# Nanobody substitutions against a DUF1223 domain-containing protein

The target was a DUF1223 domain-containing protein from Acidobacteriota.

Target sequence: MGKHLLRGSAIAVFLATCTFVSASDVAHPAPPAAVLVELFTSEGCSSCPPADALLQQLERWQPVAGAQLIVLSEHVDYWNQDGWTDPYSSHLFTERQNAYSDHFRLATIYTPQMVVDGNREFLGSDGRLALQACQKAVGLRKIPVRISSVSHENPVTLTAHVEADALDESYKFKQADIYIVVALNSAESQVAGGENKGRHLSHVAVVQSLTKIGSVKKGKSFARDVSLKLEPRTDPGRVRVIAFVQESGQGQVSGAALQRVAK

Starting nanobody, numbered sequentially like the target: QVQLVETGGGLVQPGGSLRLSCTASGFTSGFQFGTWYRQAPGKQRELVAVIVNDGDVTNYTDSVRGRFTISRDNTKNMVYLQMNSLKPEDTAVYYCNVFPADSWGQGTQVTVSS

Structure prediction before any mutation:
Amino acid sequence: MGKHLLRGSAIAVFLATCTFVSASDVAHPAPPAAVLVELFTSEGCSSCPPADALLQQLERWQPVAGAQLIVLSEHVDYWNQDGWTDPYSSHLFTERQNAYSDHFRLATIYTPQMVVDGNREFLGSDGRLALQACQKAVGLRKIPVRISSVSHENPVTLTAHVEADALDESYKFKQADIYIVVALNSAESQVAGGENKGRHLSHVAVVQSLTKIGSVKKGKSFARDVSLKLEPRTDPGRVRVIAFVQESGQGQVSGAALQRVAK
Amino acid sequence: QVQLVETGGGLVQPGGSLRLSCTASGFTSGFQFGTWYRQAPGKQRELVAVIVNDGDVTNYTDSVRGRFTISRDNTKNMVYLQMNSLKPEDTAVYYCNVFPADSWGQGTQVTVSS
């Protein structure tokens, strides 16, 4: 009674390699490398309009693979004596240009001058040098900078939250300064005097203020809420905020971020 | 004013080749750099390639590197895009731009389909 035949049951165990790709395992595309492009310019400078046009085209068209070009138009004041006072000019930008001149050991300051990541300077209308400088800057190490919010609770003040990571151990410099910029998204002028008399000029990212708000070093990051005073009658909806990290002593810019103001 | 005309698009099978041409006219001194962009249906316009004059300095978006070659002819004010090993994801309208320029051309349609 009852011969049990042992049949080996081959249970095909499905290798349920449920390689669960959790949300944390999804590779996000690396963000483009932020490259700061500063143009020192003036409405009183007859050679400057072609550089102003280059800066606008760099922002609009972003012609550098792997980059976000963050542009700044910085109007110097030393042309104001020549028959036209540039309404966007400030001595602050002349001082910043002088600091770059000292850093680069230049004999004179000049307009139009373009400076890419605080690291290369050249004639601001030279599109060839602009692209080459920006392409090289993409390959340089970057410090993450973040602007996580920009708000205004009254018509004269912006509040921004700014973060910057600590210096990477690979950097040769010990400290970098954190700057915050308020810039007009665009501006236009009908020039009534000086070398550009009768011209309609247009500008992008016209800097109104540039302020040091702190620093970073190896092992020391930055995070701060910053209150920014707008110039009188500035529409908050027509400005942008830029933060950037620059080696102390007017050296290399190693990180930047841009945030438009939400309406 | 600068005029841009893109030509050389068409229908091609996967693995095929096309050569795009961009004629840029209206310059007094030529262009300083030339670019190709593309726009697929429902997508934003993206950079494909850039060439800087006189230096053969080129830059490519990663998706086309090694398959596409940008070049120029300064005597004819032309920018070219040689497209090899074409894939369905290369299907788009291709636009050129040069500096200085204040307009788009009409673009040229590239369709990669079996």
């Amino acid at each position: 009674m009852g011969k049990h035949l042992l049949r080996g049951s081959a249970i095909a165990v499905f290798l349920a390699t449920c390689t669960f790709v959790s949300a944390s395992d999804v590779a996000h595309p690396a963000p483009p490398a932020a490259v700061l492009v500063e143009l020192f310019t003036s409405e009183g400078c007859s050679s400057c309009p072609p550089a102003d046009a280059l800066l606008q085209q760099l922002e609009r068209w972003q012609p550098v693979a792997g980059a976000q070009l963050i542009v700044l138009s910085e109007h110097v004041d030393y042309w104001n004596q020549d028959g036209w006072t540039d309404p966007y000019s400030s001595h602050l930008f002349t001082e910043r240009q002088n600091a770059y001149s000292d850093h680069f050991r230049l004999a004179t300051i000049y307009t139009p001058q373009m400076v890419v990541d605080g690291n290369r300077e050249f004639l601001g209308s030279d599109g060839r040098l602009a692209l080459q400088a920006c392409q090289k800057a993409v390959g340089l190490r970057k410090i993450p900078v973040r602007i996580s919010s920009v708000s205004h609770e009254n018509p004269v003040t912006l509040t921004a939250h700014v973060e910057a990571d600590a210096l990477d151990e690979s950097y040769k410099f010990k400290q970098a300064d954190i700057y915050i910029v308020v810039a007009l998204n665009s501006a236009e002028s009908q020039v009534a005097g000086g070398e550009n008399k009768g011209r309609h000029l247009s500008h992008v990212a016209v800097v109104q203020s540039l302020t040091k708000i702190g620093s970073v070093k190896k092992g020391k990051s930055f995070a701060r809420d910053v209150s920014l005073k707008l110039e009188p009658r500035t529409d908050p909806g027509r400005v942008r905020v830029i933060a950037f990290v620059q080696e102390s002593g007017q050296g290399q810019v190693s990180g930047a971020a841009l945030q438009r103001v939400a309406k | 004013q600068v005029q841009l005309v893109e030509t050389g698009g068409g229908l091609v099978q996967p693995g095929g080749s096309l050569r795009l041409s961009c004629t840029a006219s209206g310059f007094t001194s030529g262009f300083q750099f030339g670019t190709w962009y593309r726009q697929a249906p429902g997508k934003q316009r993206e950079l494909v390639a850039v060439i800087v004059n006189d230096g053969d300095v080129t830059n490519y978006t990663d998706s086309v590197r090694g398959r596409f070659t940008i070049s120029r002819d300064n005597t004819k004010n032309m920018v070219y895009l040689q497209m090899n090993s074409l894939k369905p994801e290369d299907t788009a309208v291709y636009y050129c731009n040069v500096f200085p320029a204040d307009s788009w051309g009409q673009g040229t349609q590239v369709t990669v389909s079996s």

All structures and binding outcomes here are computed predictions, and none came from an assay.

## The CDR2 edge and CDR3

The first variant put aspartate in place of the binder's Asn53, a CDR2 residue with no consistent target contact. The predicted effect on binding was neutral, so the starting sequence remained the working design. Asp53 only grazed the target's Arg128, probably too loosely for the opposite charges to matter.

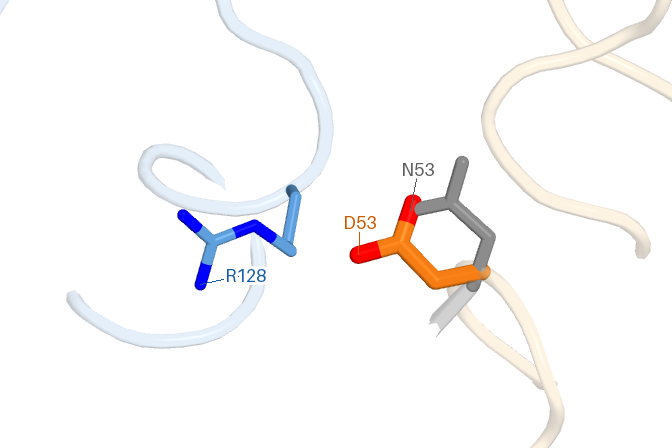
Aspartate in place of Asn53 near the target's Arg128, with the old side chain gray, the new one orange and target residues blue. In every panel, a dashed line is a polar contact in that particular model; the description keeps to bonds found in a majority of the models.

Next came leucine in place of Phe99, which rested against the target's Leu54 and Gln57 from CDR3. Predicted binding worsened, and Phe99 stayed. Leucine lay against the target's Gln57 and Trp61 instead, and the nanobody shifted, its framework reaching the target's Val26 and Ala27. The binder's Asn59 and Asn97 lost their hydrogen bonds to Ala65 and Gln57, which may explain the decline.

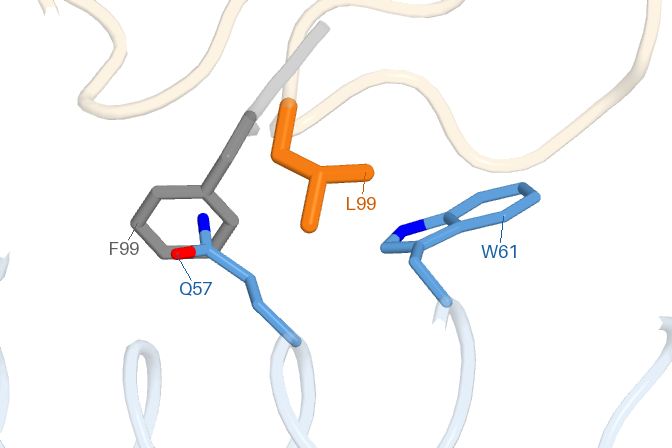
Leucine in place of Phe99 with the target's Gln57 and Trp61, the old binder overlaid on the new pose.

Serine in place of Phe99 was then paired with histidine in place of Ala101, which brushed the target's Gln57. Against the working design, modelled binding was indistinguishable, and neither was kept. Both new residues skimmed Gln57, and His101 also grazed the target's Trp61. The binder's Asn97 lost its hydrogen bond to Gln57, while Asp102 gained a backbone one to the target's Arg60. Phe99 thus seemed replaceable, at least in this pairing.

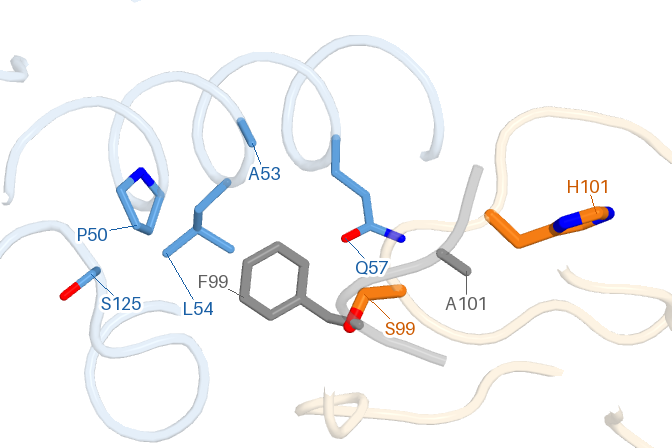
Serine in place of Phe99 and histidine in place of Ala101, with the target's Pro50, Ala53, Leu54, Gln57 and Ser125.

## The hydrophobic patch and nearby loops

Tryptophan went in place of CDR1's Phe33, which sat against the target's Leu54, Pro63, Gly127 and Leu131. The variant was predicted to be an equivalent binder and was not adopted. The larger ring kept those contacts and reached the target's Leu58, but the binder's Gln32 and Asn97 lost hydrogen bonds to Ser125 and Gln57, perhaps cancelling the benefit.

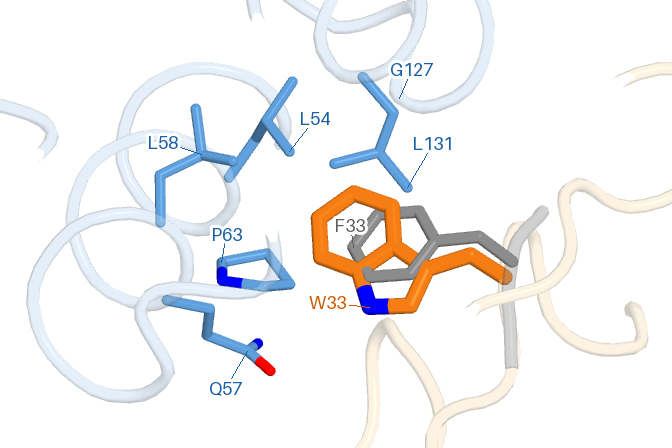
Tryptophan in place of Phe33 among the target's Leu54, Gln57, Leu58, Pro63, Gly127 and Leu131.

Aspartate in place of Pro100 altered a CDR3 residue that only brushed the target's Gln57. Expected binding was on par with the working design, which stood. Aspartate was just as peripheral. CDR2 gained contacts with the target's Arg128 and Leu131 while CDR1 lost some of its own, apparently an even trade.

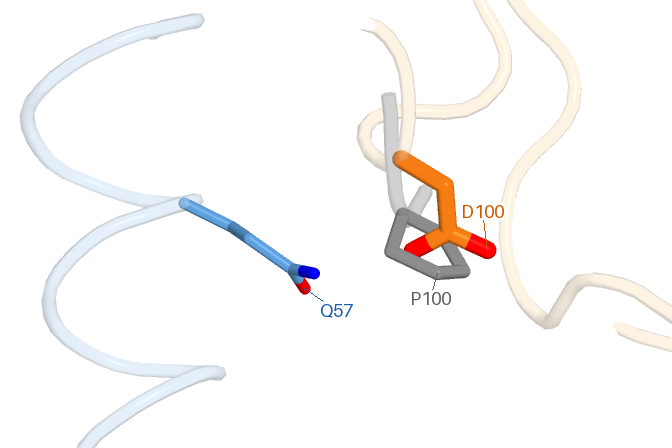
Aspartate in place of Pro100 beside the target's Gln57, the old binder overlaid on the new pose.

Glutamine in place of Phe33 revisited the ring lying between the target's Leu54 and Leu131. In silico, affinity declined sharply, and Phe33 was retained. No reliable binding pose emerged. A flexible, polar amide is probably a poor cover for a hydrophobic patch that accommodated both phenylalanine and tryptophan.

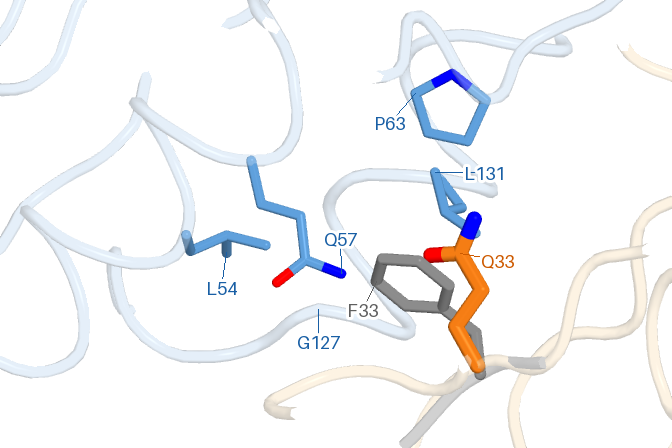
Glutamine in place of Phe33, overlaid on the earlier pose with the target's Leu54, Gln57, Pro63, Gly127 and Leu131.

## CDR2 and CDR3 along the target's helices

Serine was tried in place of Asp56, a CDR2 residue with no lasting target contact. The predicted effect was favorable, and this became the working design. Ser56 only grazed the target's Gln132, but the binder's Val57 settled against that residue and the Thr58 backbone hydrogen-bonded to the target's Gln135. A small, uncharged side chain may have let the loop lie closer to this helix.

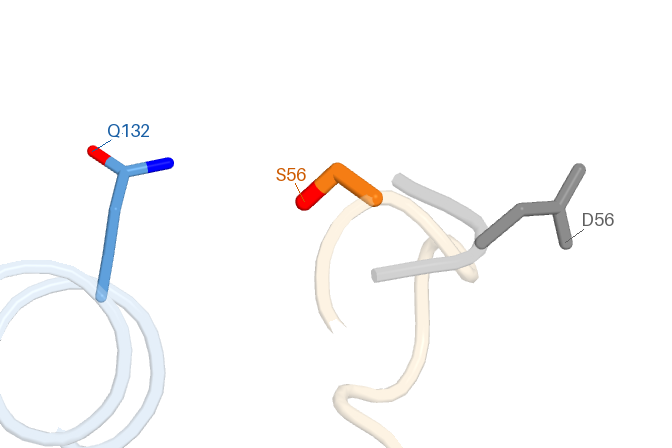
Serine in place of Asp56 next to the target's Gln132.

The next variant combined aspartate in place of Asn97, which hydrogen-bonded to the target's Gln57, with leucine in place of Ala101, which brushed it. Computed binding worsened greatly, and both were discarded. Asp97 kept the bond and contacted the target's Trp61, while Leu101 stayed marginal. Elsewhere, Ser56 gained a hydrogen bond to the target's Gln132, but those to Ser125, Gln135 and Ala65 disappeared. Either the new charge or the added bulk could have been responsible.

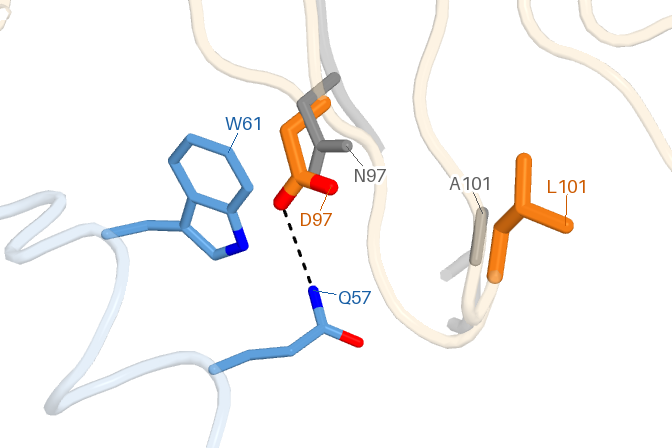
Aspartate in place of Asn97 and leucine in place of Ala101, with the target's Gln57 and Trp61.

## The hydrophobic patch and its rim

Tyrosine in place of Phe33, on the hydrophobic patch, came with threonine in place of Val52, which leaned on the target's Arg128 and Leu131. Predicted binding was superior to the working design's, and both were carried forward with Ser56.

Each new residue kept its predecessor's contacts. The binder's Ser56 now hydrogen-bonded to the target's Gln132, Val57 reached Leu131, and the Ala101 backbone bonded to Gln57, while Thr58, Asn97 and Val98 lost their hydrogen bonds. Both substitutions add a hydroxyl while roughly preserving shape, which may suit a patch with a polar rim, but neither was tested alone.

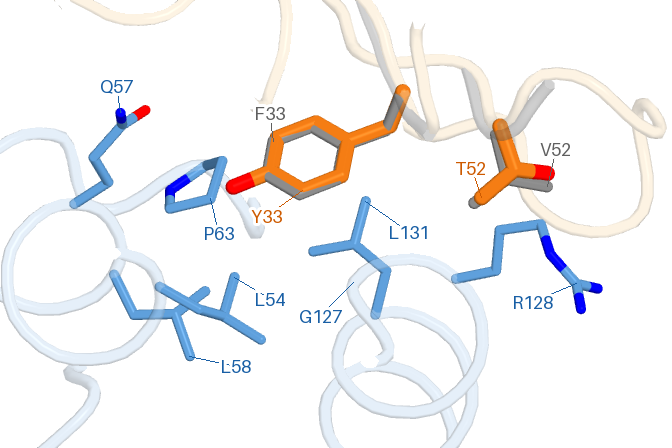
Tyrosine in place of Phe33 and threonine in place of Val52, with the target's Leu54, Gln57, Leu58, Pro63, Gly127, Arg128 and Leu131, the old binder overlaid on the new pose.

Aspartate in place of Thr35, which grazed the target's Pro63 from CDR1, accompanied isoleucine in place of Ala101, whose backbone bonded to the target's Gln57. This was modelled as a badly compromised binder and dropped. It had no dependable pose. A charge beside the hydrophobic patch or a branched side chain crowding CDR3 are both plausible causes.

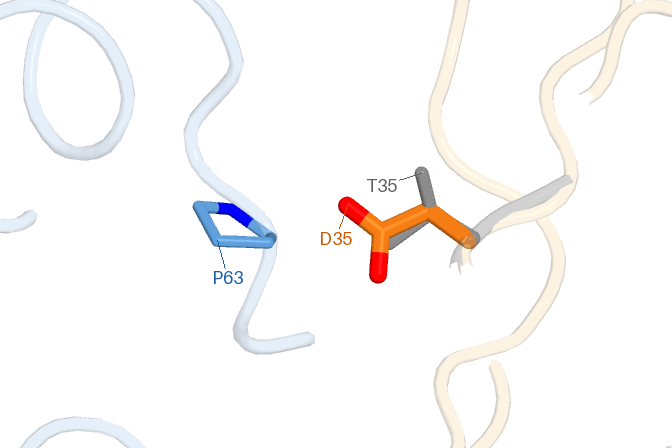
Aspartate in place of Thr35, overlaid on the earlier pose with the target's Pro63.

## The CDR2 strand and the CDR3 flank

Aspartate was then put in place of the binder's Thr58, which lightly touched the target's Gln135. Expected binding was far weaker than the working design's, so threonine stayed. Asp58 made no consistent target contact, a change too small to explain the drop. Aspartate favors strands less than threonine does, so local structure may have suffered.

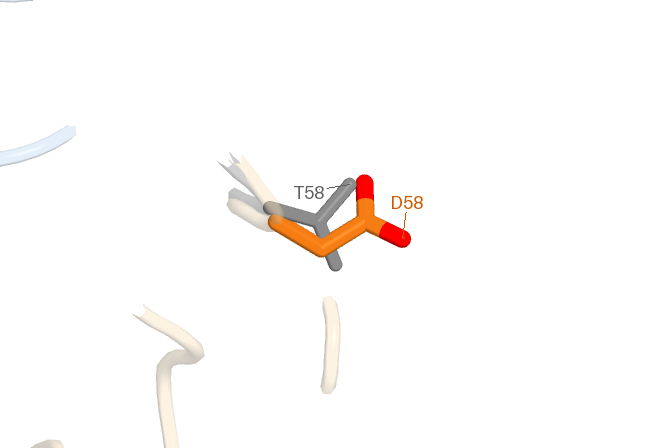
Aspartate in place of Thr58, with no target residue close enough to draw.

Histidine in place of Asp102 changed another CDR3 residue that skimmed the target's Gln57. Computed affinity declined steeply, and the substitution was rejected. His102 grazed the target's Gln57 and Trp61, and the binder's Asn97 gained contact with Trp61. These contacts do not account for the result.

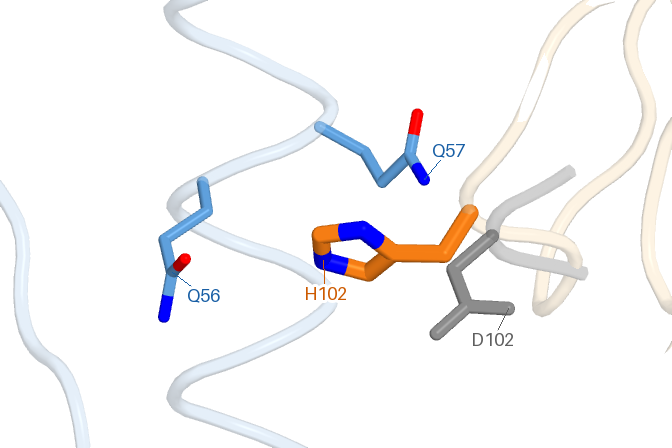
Histidine in place of Asp102 near the target's Gln56 and Gln57.

Another variant put histidine in place of the binder's Asp54, now salt-bridged to the target's Arg128, and aspartate in place of Asn59, which hydrogen-bonded to the target's Ala65 backbone and contacted Gln135. The predicted effect was strongly unfavorable, and neither was kept. The complex could not be modelled convincingly. Histidine lacks the negative charge for the salt bridge, and aspartate lacks asparagine's hydrogen-bond donor, so either could have mattered.

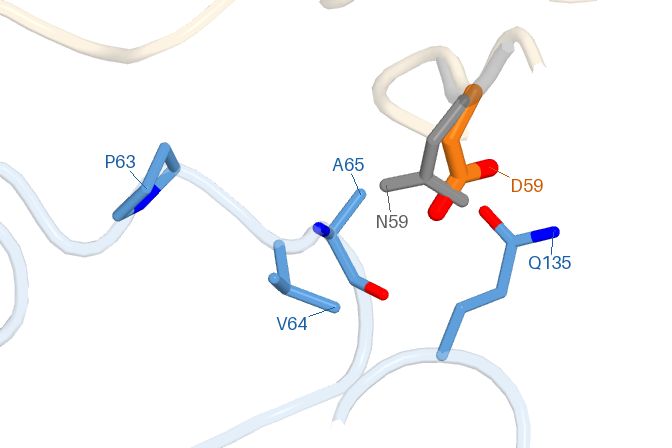
Aspartate in place of Asn59, overlaid on the earlier pose with the target's Pro63, Val64, Ala65 and Gln135.

Histidine also went in place of the binder's Val57, which nestled against the target's Leu131 and Gln132. Predicted binding worsened markedly, and valine remained. His57 contacted Gln132 and Gln135 instead, and the binder's Thr52 also lost touch with Leu131. The larger, more polar ring seemingly disrupted the nonpolar packing there.

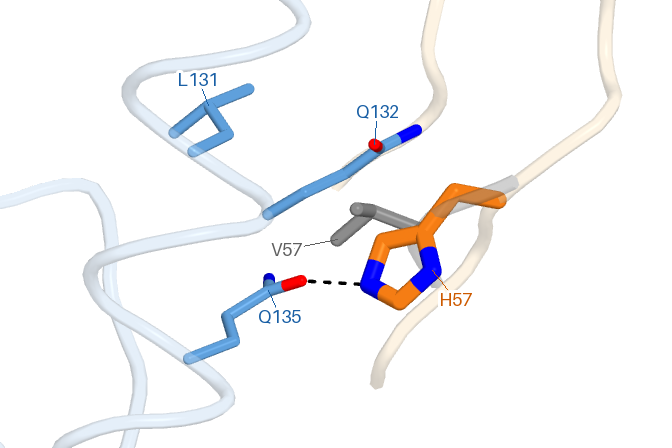
Histidine in place of Val57 with the target's Leu131, Gln132 and Gln135.

## The whole interface

The best design carried Tyr33, Thr52 and Ser56. It was predicted to bind far better than the starting nanobody, with a confidently modelled interface.

Final sequence: QVQLVETGGGLVQPGGSLRLSCTASGFTSGFQYGTWYRQAPGKQRELVAVITNDGSVTNYTDSVRGRFTISRDNTKNMVYLQMNSLKPEDTAVYYCNVFPADSWGQGTQVTVSS

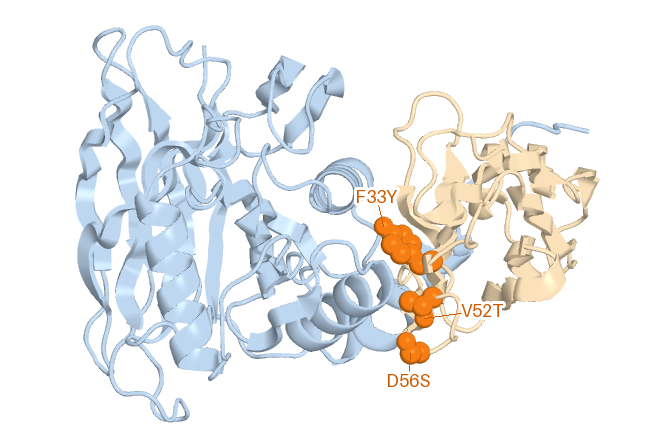
The final complex, with the target pale blue, the binder pale orange and side chains that differ from the start as orange spheres.

The predictions favored an aromatic ring at binder position 33, over the target's Leu54, Pro63, Gly127 and Leu131. In CDR2 they favored compact side chains at 52 and 57 against Leu131, and a small, neutral serine at 56 by Gln132. The best design also kept Asp54 paired with the target's Arg128 and Asn59 bonded to its Ala65 backbone, though these were only changed together.

The binder's Gln32 bonded to the backbone of the target's Ser125 and Gly127, while Phe99 and the Ala101 backbone engaged Gln57. Framework residues, never varied, completed the interface: Tyr37 and Trp104 on the target's Trp61, and Leu47 along Pro63 to Ala65.

The predictions argued against glutamine at binder position 33, histidine at 57 or 102, aspartate at 58 and leucine at 99. Aspartate at 35 or 97 and leucine or isoleucine at 101 were suspect only as members of pairs. Positions 53 and 100 tolerated aspartate, but a light contact elsewhere did not mean a residue was safe to change.